# Shaping a nanobody against a SpoIIAA-like protein

The target is a SpoIIAA-like protein from Halovenus.

Target sequence: MSLDELPFEITHKIKHGVLVADDTEWDGDTEYAEIMEEDWTTKARQSNVKGAVTIFGDKIDLGKETQNHFAEYWGPKADKAGIDRLAFVSDGIKARAVGANIDTAETTVEIFNDVDEAIEWARPE

Starting nanobody, numbered sequentially along the chain: QVQLVESGGRLVQTGGSLRLSCAASGDTFSDYDMGWFRQAPGKEREFVAAISSNKDETYYADSVAGRFTISRDNAKNTVALQMNSLKPEDTAIYYCAAILYTSSIARWQYWGQGTQVTVSS

This is the structural model for those sequences.
Amino acid sequence: MSLDELPFEITHKIKHGVLVADDTEWDGDTEYAEIMEEDWTTKARQSNVKGAVTIFGDKIDLGKETQNHFAEYWGPKADKAGIDRLAFVSDGIKARAVGANIDTAETTVEIFNDVDEAIEWARPE
Amino acid sequence: QVQLVESGGRLVQTGGSLRLSCAASGDTFSDYDMGWFRQAPGKEREFVAAISSNKDETYYADSVAGRFTISRDNAKNTVALQMNSLKPEDTAIYYCAAILYTSSIARWQYWGQGTQVTVSS
Repeated sequence: MSLDELPFEITHKIKHGVLVADDTEWDGDTEYAEIMEEDWTTKARQSNVKGAVTIFGDKIDLGKETQNHFAEYWGPKADKAGIDRLAFVSDGIKARAVGANIDTAETTVEIFNDVDEAIEWARPE
Repeated sequence: QVQLVESGGRLVQTGGSLRLSCAASGDTFSDYDMGWFRQAPGKEREFVAAISSNKDETYYADSVAGRFTISRDNAKNTVALQMNSLKPEDTAIYYCAAILYTSSIARWQYWGQGTQVTVSS
């Protein structure tokens, strides 16, 4: 199971201790979420990774099903992977609207409308 | 500092309509994105609608899309939520919120005290 098997392009890259997930081509369909989560988790568990950023594009529906999936699967995985800071990035007024309450015991979660500021926030120290 | 005061919440029948208003004071209103949130008893506060400072963009939660309309009047420093086709599950305390349009982090800065909306069958 790899990202190359998806019908859309996803990248998960580590930059300066931050796992940057470019999910801008994903439309929020949870059918593929397990493939995306496995790749993300493998990279997030690396000892030099303490922050993570997930970037959403215009195709994503930020509805309740997508938010529930974040809370059930990705939030707990971030905790377990040792992620201290998890940022979500969405463009325009949509970023104001995502009240992603991914409750985790160990991970601080914030939402941004700027990728570079999210990455800087997610870096340790 | 921004002060926000909601009004218009009341008891209404299923299928009815209601208009909420939020008056803002204390800073330049046109510098803020505005939003409505709601909280039902025993539930977390949830997003309802947002409108950009220049009024060009709006966004709605799926549960209210097509039924609710957010609008703002920058000359009167007000934001409104027109609520049509109301359902019992719309029963909640409704909060007005504000955030500087230049803020990169989506942590809403100012909140009103809330207004109760009750939808009966």

All structures and outcomes here are computed predictions, untested by experiment.

## Around target Arg96

Round 1 changes binder aspartate 33 to methionine, and predicted affinity goes down. In the starting design, our current lead, this CDR1 residue rests against target Ile93 and forms a salt bridge with target Arg96. The variant has no reliable modelled pose, plausibly because neutral methionine cannot replace that charge pairing.

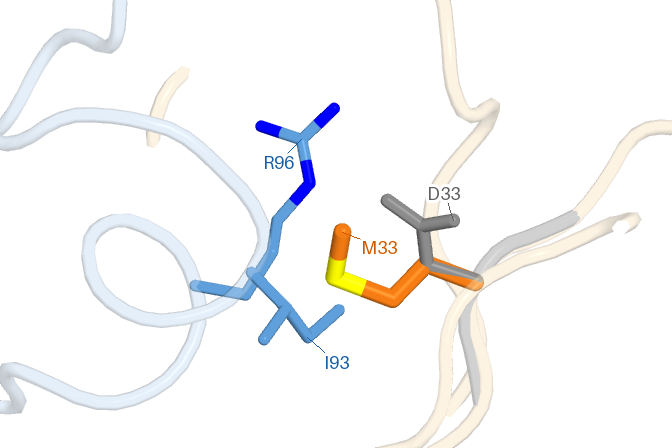
Aspartate 33 (gray) to methionine (orange), overlaid on the earlier pose, with target Ile93 and Arg96 in blue. These views use one predicted model apiece and draw its polar contacts as dashes; the text goes by what most predictions agree on, which may be fewer bonds.

Round 2 takes binder isoleucine 99 to lysine, and the predicted outcome against the current lead is a large loss. Ile99, in CDR3, lies against target Arg96, whereas the variant cannot be placed confidently. Lysine would put a long, positive side chain beside another positive group, so crowding or repulsion could be responsible.

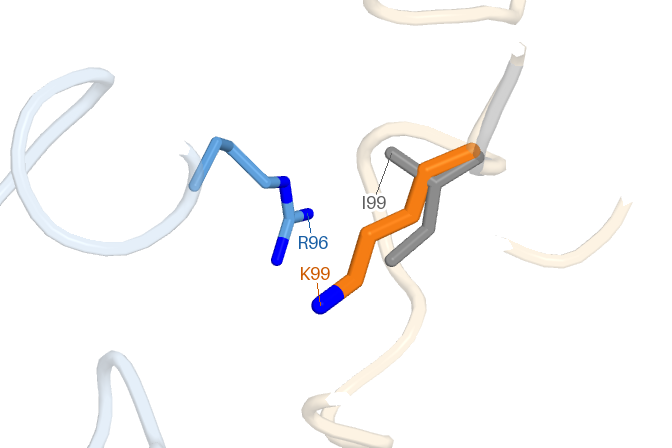
Isoleucine 99 to lysine, overlaid on the earlier pose, beside target Arg96.

## The CDRs along the target's helix and strand

In round 3, the binder with aspartate 33 to glutamate, serine 104 to glycine and alanine 106 to glutamine is expected to bind less avidly than the current lead. Binder Ser104 and Ala106 make backbone hydrogen bonds with target Asn113 and Ile111, respectively, and Ser104 also bonds to target Glu117. Glycine removes the hydroxyl, glutamine adds bulk, and glutamate may be too long for the salt bridge at 33. No dependable pose emerges, and the effects cannot be separated.

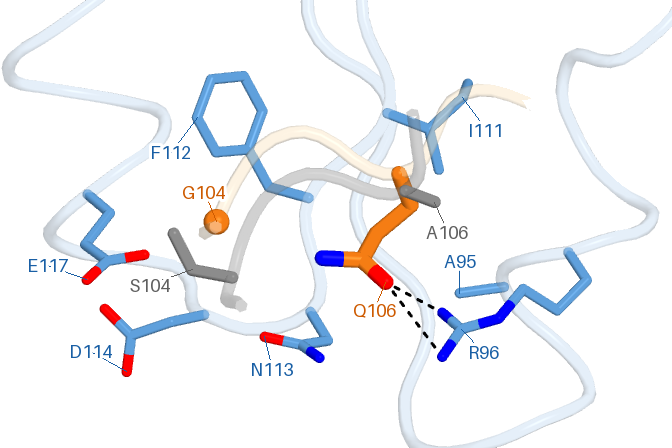
Alanine 106 to glutamine and serine 104 to glycine, near target Ile111, Asn113 and Glu117.

Round 4 combines binder isoleucine 51 to methionine, glutamate 57 to valine and alanine 106 to leucine: the prediction is looser binding. In CDR2, Ile51 only grazes target Ile93, while Glu57 leans on it and hydrogen-bonds to its backbone. Binder Ala106 meets target Ile111. Losing the polar side chain at 57 may matter, but the variant's placement is uncertain and no substitution is isolated.

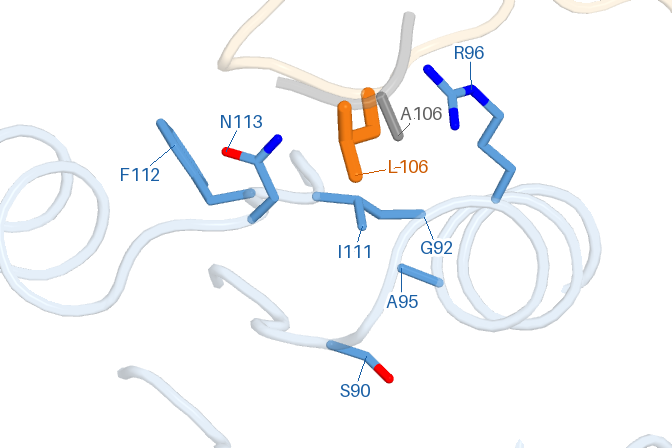
Alanine 106 to leucine, near target Ala95, Arg96, Ile111 and Phe112.

Round 5 evaluates binder isoleucine 99 to methionine, giving a much looser predicted binder than the current lead. Ile99's contact with target Arg96 gives way to an uncertain pose. Since neutral methionine fares poorly just as lysine does, length or shape seems a likelier shared problem than charge.

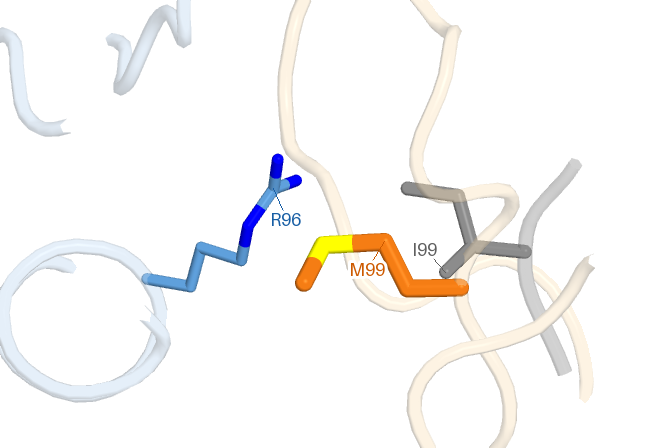
Isoleucine 99 to methionine, beside target Arg96.

## The middle of CDR3

Round 6 tests binder serine 103 to leucine, and the computed verdict is favorable. Ser103 has backbone hydrogen bonds to target Arg96 and Asn113, while Leu103 keeps only the one to Arg96, so the contacts do not explain the gain. This variant becomes the current lead.

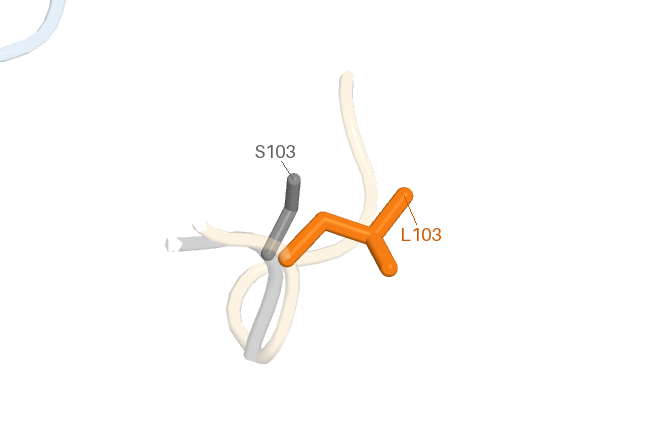
Serine 103 to leucine, with the old binder overlaid on the new pose and no target residue near enough to draw.

Round 7 changes binder tyrosine 101 to alanine, isoleucine 105 to arginine and alanine 106 to leucine, and predicted affinity falls. Ala101 preserves a backbone hydrogen bond to target Arg96. Where Ile105 only brushes target Arg96, Glu110 and Ile111, Arg105 rests on Glu110 and makes a backbone hydrogen bond to Arg96. Leu106 meets target Ile111 as alanine does. Nothing in these contacts accounts for the loss, and the current lead stays.

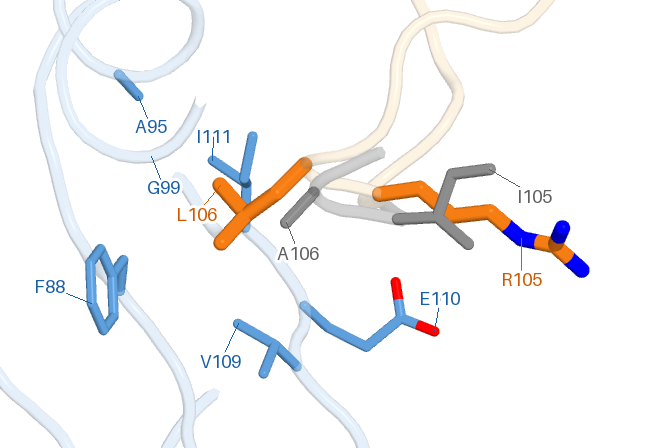
Alanine 106 to leucine and isoleucine 105 to arginine, near target Val109, Glu110 and Ile111.

Round 8 joins binder isoleucine 99 to glycine with isoleucine 105 to arginine and alanine 106 to leucine, for a predicted gain over the current lead. Gly99 trades packing against target Arg96 for a backbone hydrogen bond to it. Arg105 lies against target Phe112 and the oppositely charged Glu110. Leu106 now nestles among target Arg96, Ile111, Phe112 and Asn113, with backbone hydrogen bonds to the first two.

Elsewhere, binder Asp33 gains packing with target Arg96, and binder Glu44 with target Ala71. Binder Leu103 loses its hydrogen bond, and binder Arg38 nears the like-charged target Lys64. Comparison with round 7 suggests that glycine makes room for the loop to settle differently, although those variants also differ at 101. All three substitutions carry forward.

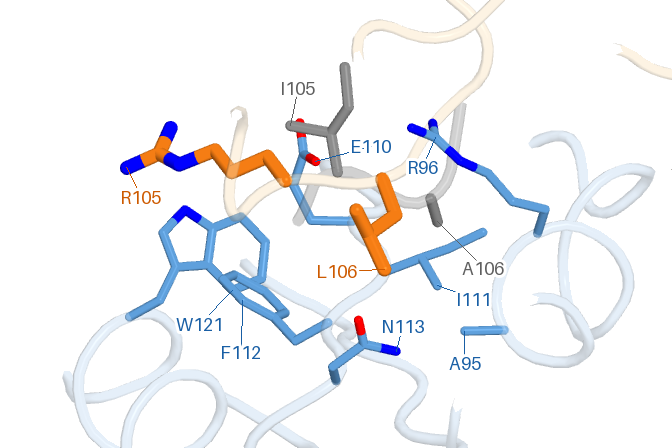
Alanine 106 to leucine and isoleucine 105 to arginine, with the old binder overlaid on the new pose, near target Arg96 and Glu110 through Asn113.

## CDR3 from base to tip

In round 9, the binder with glutamine 109 to proline is expected to bind far less avidly than the current lead. Gln109 scarcely reaches target Arg96, so direct contact explains little. The variant finds no trustworthy pose, perhaps because proline restricts the backbone and distorts the base of CDR3.

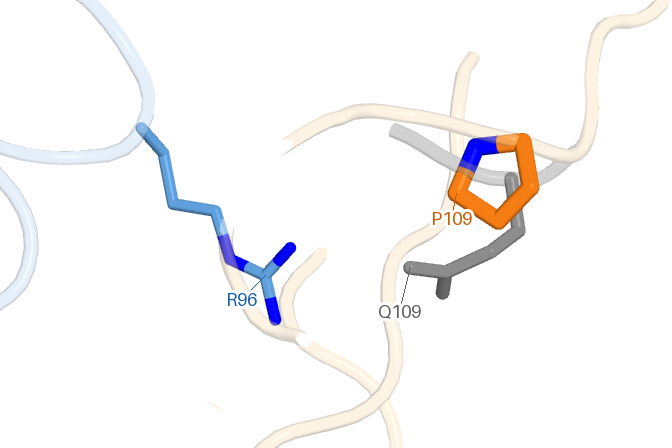
Glutamine 109 to proline, overlaid on the earlier pose, beside target Arg96.

Round 10 brings binder glycine 99 to glutamate, serine 104 to alanine and leucine 106 to phenylalanine: modelled binding is much looser. These substitutions put a long side chain beside target Arg96, remove the hydroxyl facing target Glu117, and set a rigid ring where leucine fits against target Ile111. Any could contribute, and the new arrangement is unresolved.

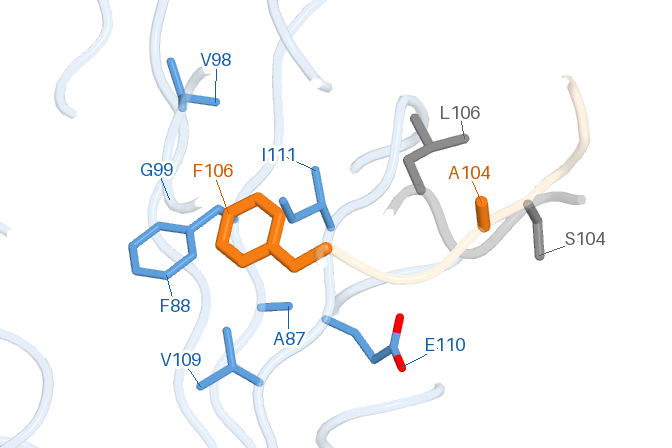
Leucine 106 to phenylalanine and serine 104 to alanine, overlaid on the earlier pose, near target Phe88, Val109 and Ile111.

Round 11 evaluates binder serine 104 to tryptophan, and the result is a far looser predicted binder than the current lead. The hydrogen bond to target Glu117 gives way to packing against target Phe112 and Glu117. Binder Arg105 loses its contact with Phe112, while binder Glu57 gains one with target Gly92. Added surface apparently cannot compensate for losing a small hydrogen-bond donor beside a carboxylate.

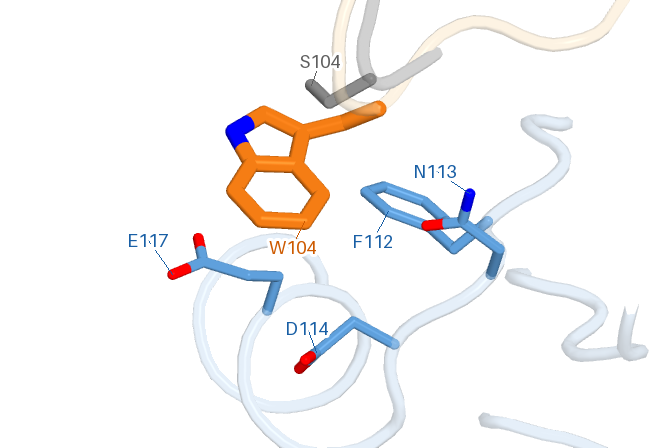
Serine 104 to tryptophan, near target Phe112, Asn113, Asp114 and Glu117.

Round 12 tests binder arginine 107 to leucine, and the computed call is strongly unfavorable. Arg107 stretches along target Val109, Glu110 and Ile111, hydrogen-bonding to the Val109 backbone and, through its own backbone, to target Arg96. The variant has no convincing pose, probably because leucine lacks arginine's reach, side-chain donors and positive charge.

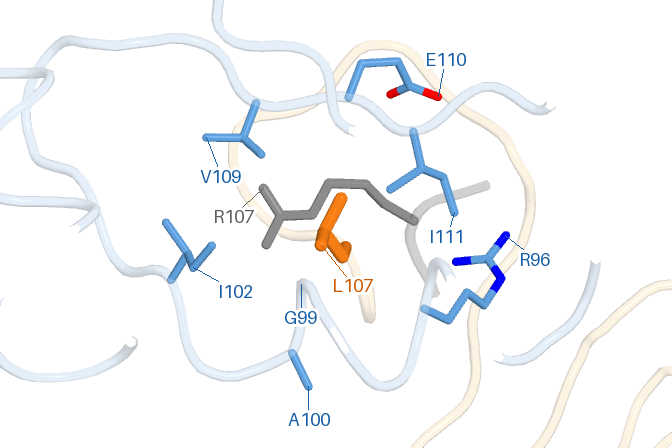
Arginine 107 to leucine, near target Arg96, Val109, Glu110 and Ile111.

## The loops beside target Ile93 and Arg96

Round 13 changes binder aspartate 33 to leucine, and predicted affinity drops sharply. Asp33 now presses against target Ile93 and Arg96 while keeping its salt bridge, whereas the variant cannot be positioned reliably. As with methionine, a hydrophobic side chain seems a poor replacement for the short acidic one.

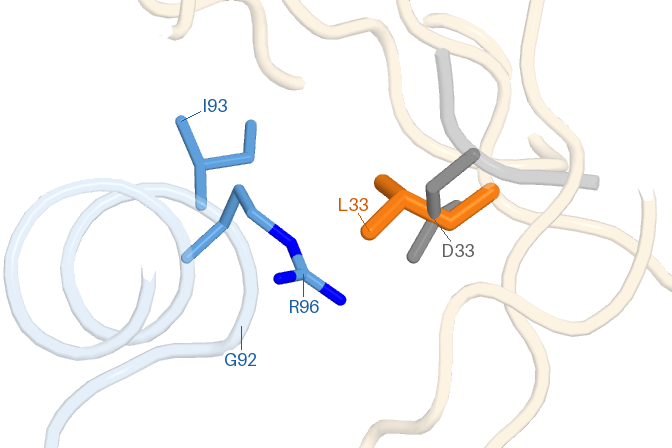
Aspartate 33 to leucine, near target Gly92, Ile93 and Arg96.

In round 14, the binder with serine 52 to histidine, tyrosine 101 to leucine and serine 104 to leucine is predicted to bind much less avidly than the current lead. Ser52 and Tyr101 only skim target Ile93 and Arg96, respectively, while Ser104 hydrogen-bonds to target Glu117. Losing that bond would echo round 11, but with combined substitutions and an uncertain pose, the cause stays open.

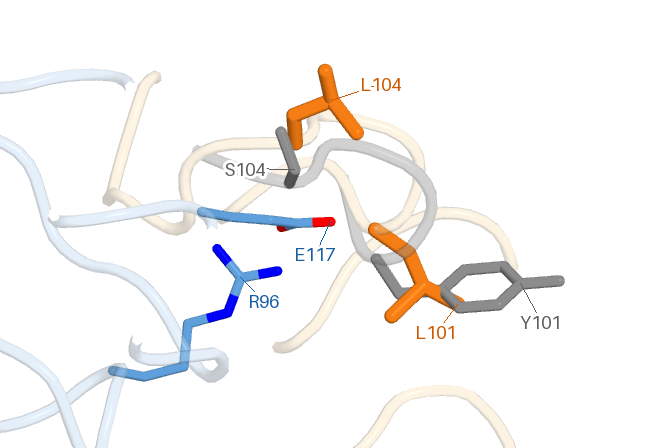
Serine 104 to leucine and tyrosine 101 to leucine, with target Arg96 and Glu117.

Round 15 takes binder tyrosine 101 to alanine alone: predicted binding is tighter than for the current lead. Both residues make only glancing contact with target Arg96, leaving the gain unexplained. The substitution is kept. It also appears in round 7's losing combination, a reminder that a group's outcome need not apply to each member.

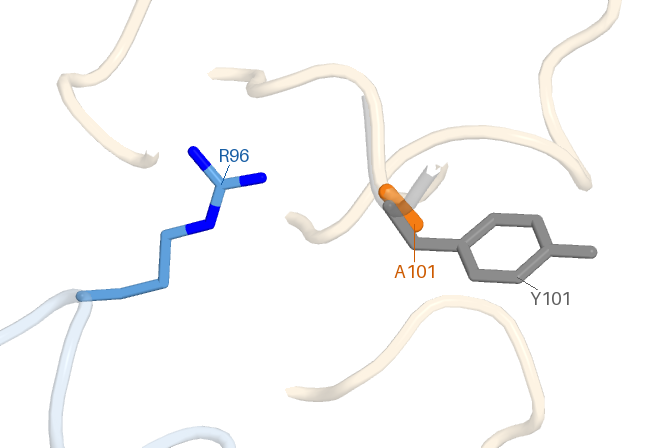
Tyrosine 101 to alanine, beside target Arg96.

## The whole interface

The best design comes from round 15 and is predicted to bind far better than the start. It carries isoleucine 99 to glycine, tyrosine 101 to alanine, serine 103 to leucine, isoleucine 105 to arginine and alanine 106 to leucine.

Final nanobody: QVQLVESGGRLVQTGGSLRLSCAASGDTFSDYDMGWFRQAPGKEREFVAAISSNKDETYYADSVAGRFTISRDNAKNTVALQMNSLKPEDTAIYYCAAGLATLSRLRWQYWGQGTQVTVSS

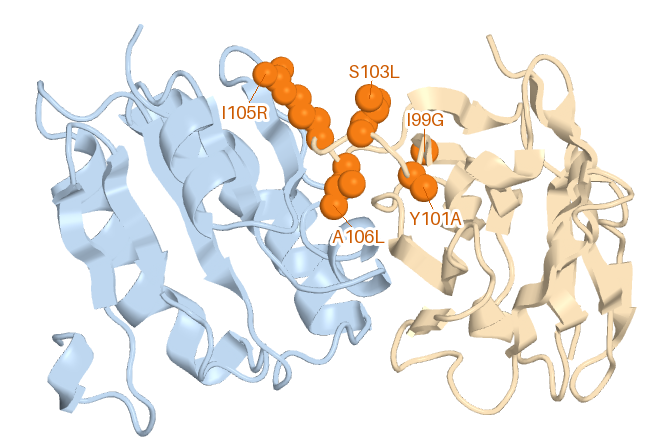
The final complex, with the target pale blue, the binder pale orange and side chains that differ from the start as orange spheres.

The predictions favor a binder that surrounds target Arg96, with a short acid at binder position 33, backbone hydrogen bonds from CDR3, and packing from Leu106 and Trp108. Nearby, binder Ala50 and Glu57 cover target Ile93, while binder Phe47 and Tyr59 present aromatic rings to target Ala97.

They also favor a small donor, binder Ser104, facing target Glu117, and a long, positive Arg107 along the target strand. Binder Gly99, basic Arg105 and aliphatic Leu106 are supported as a set, while Leu103 and Ala101 each help for reasons the contacts do not reveal. On the binder, the predictions argue against hydrophobic replacements at 33 or 107, long side chains at 99, bulk at 104 and proline at 109.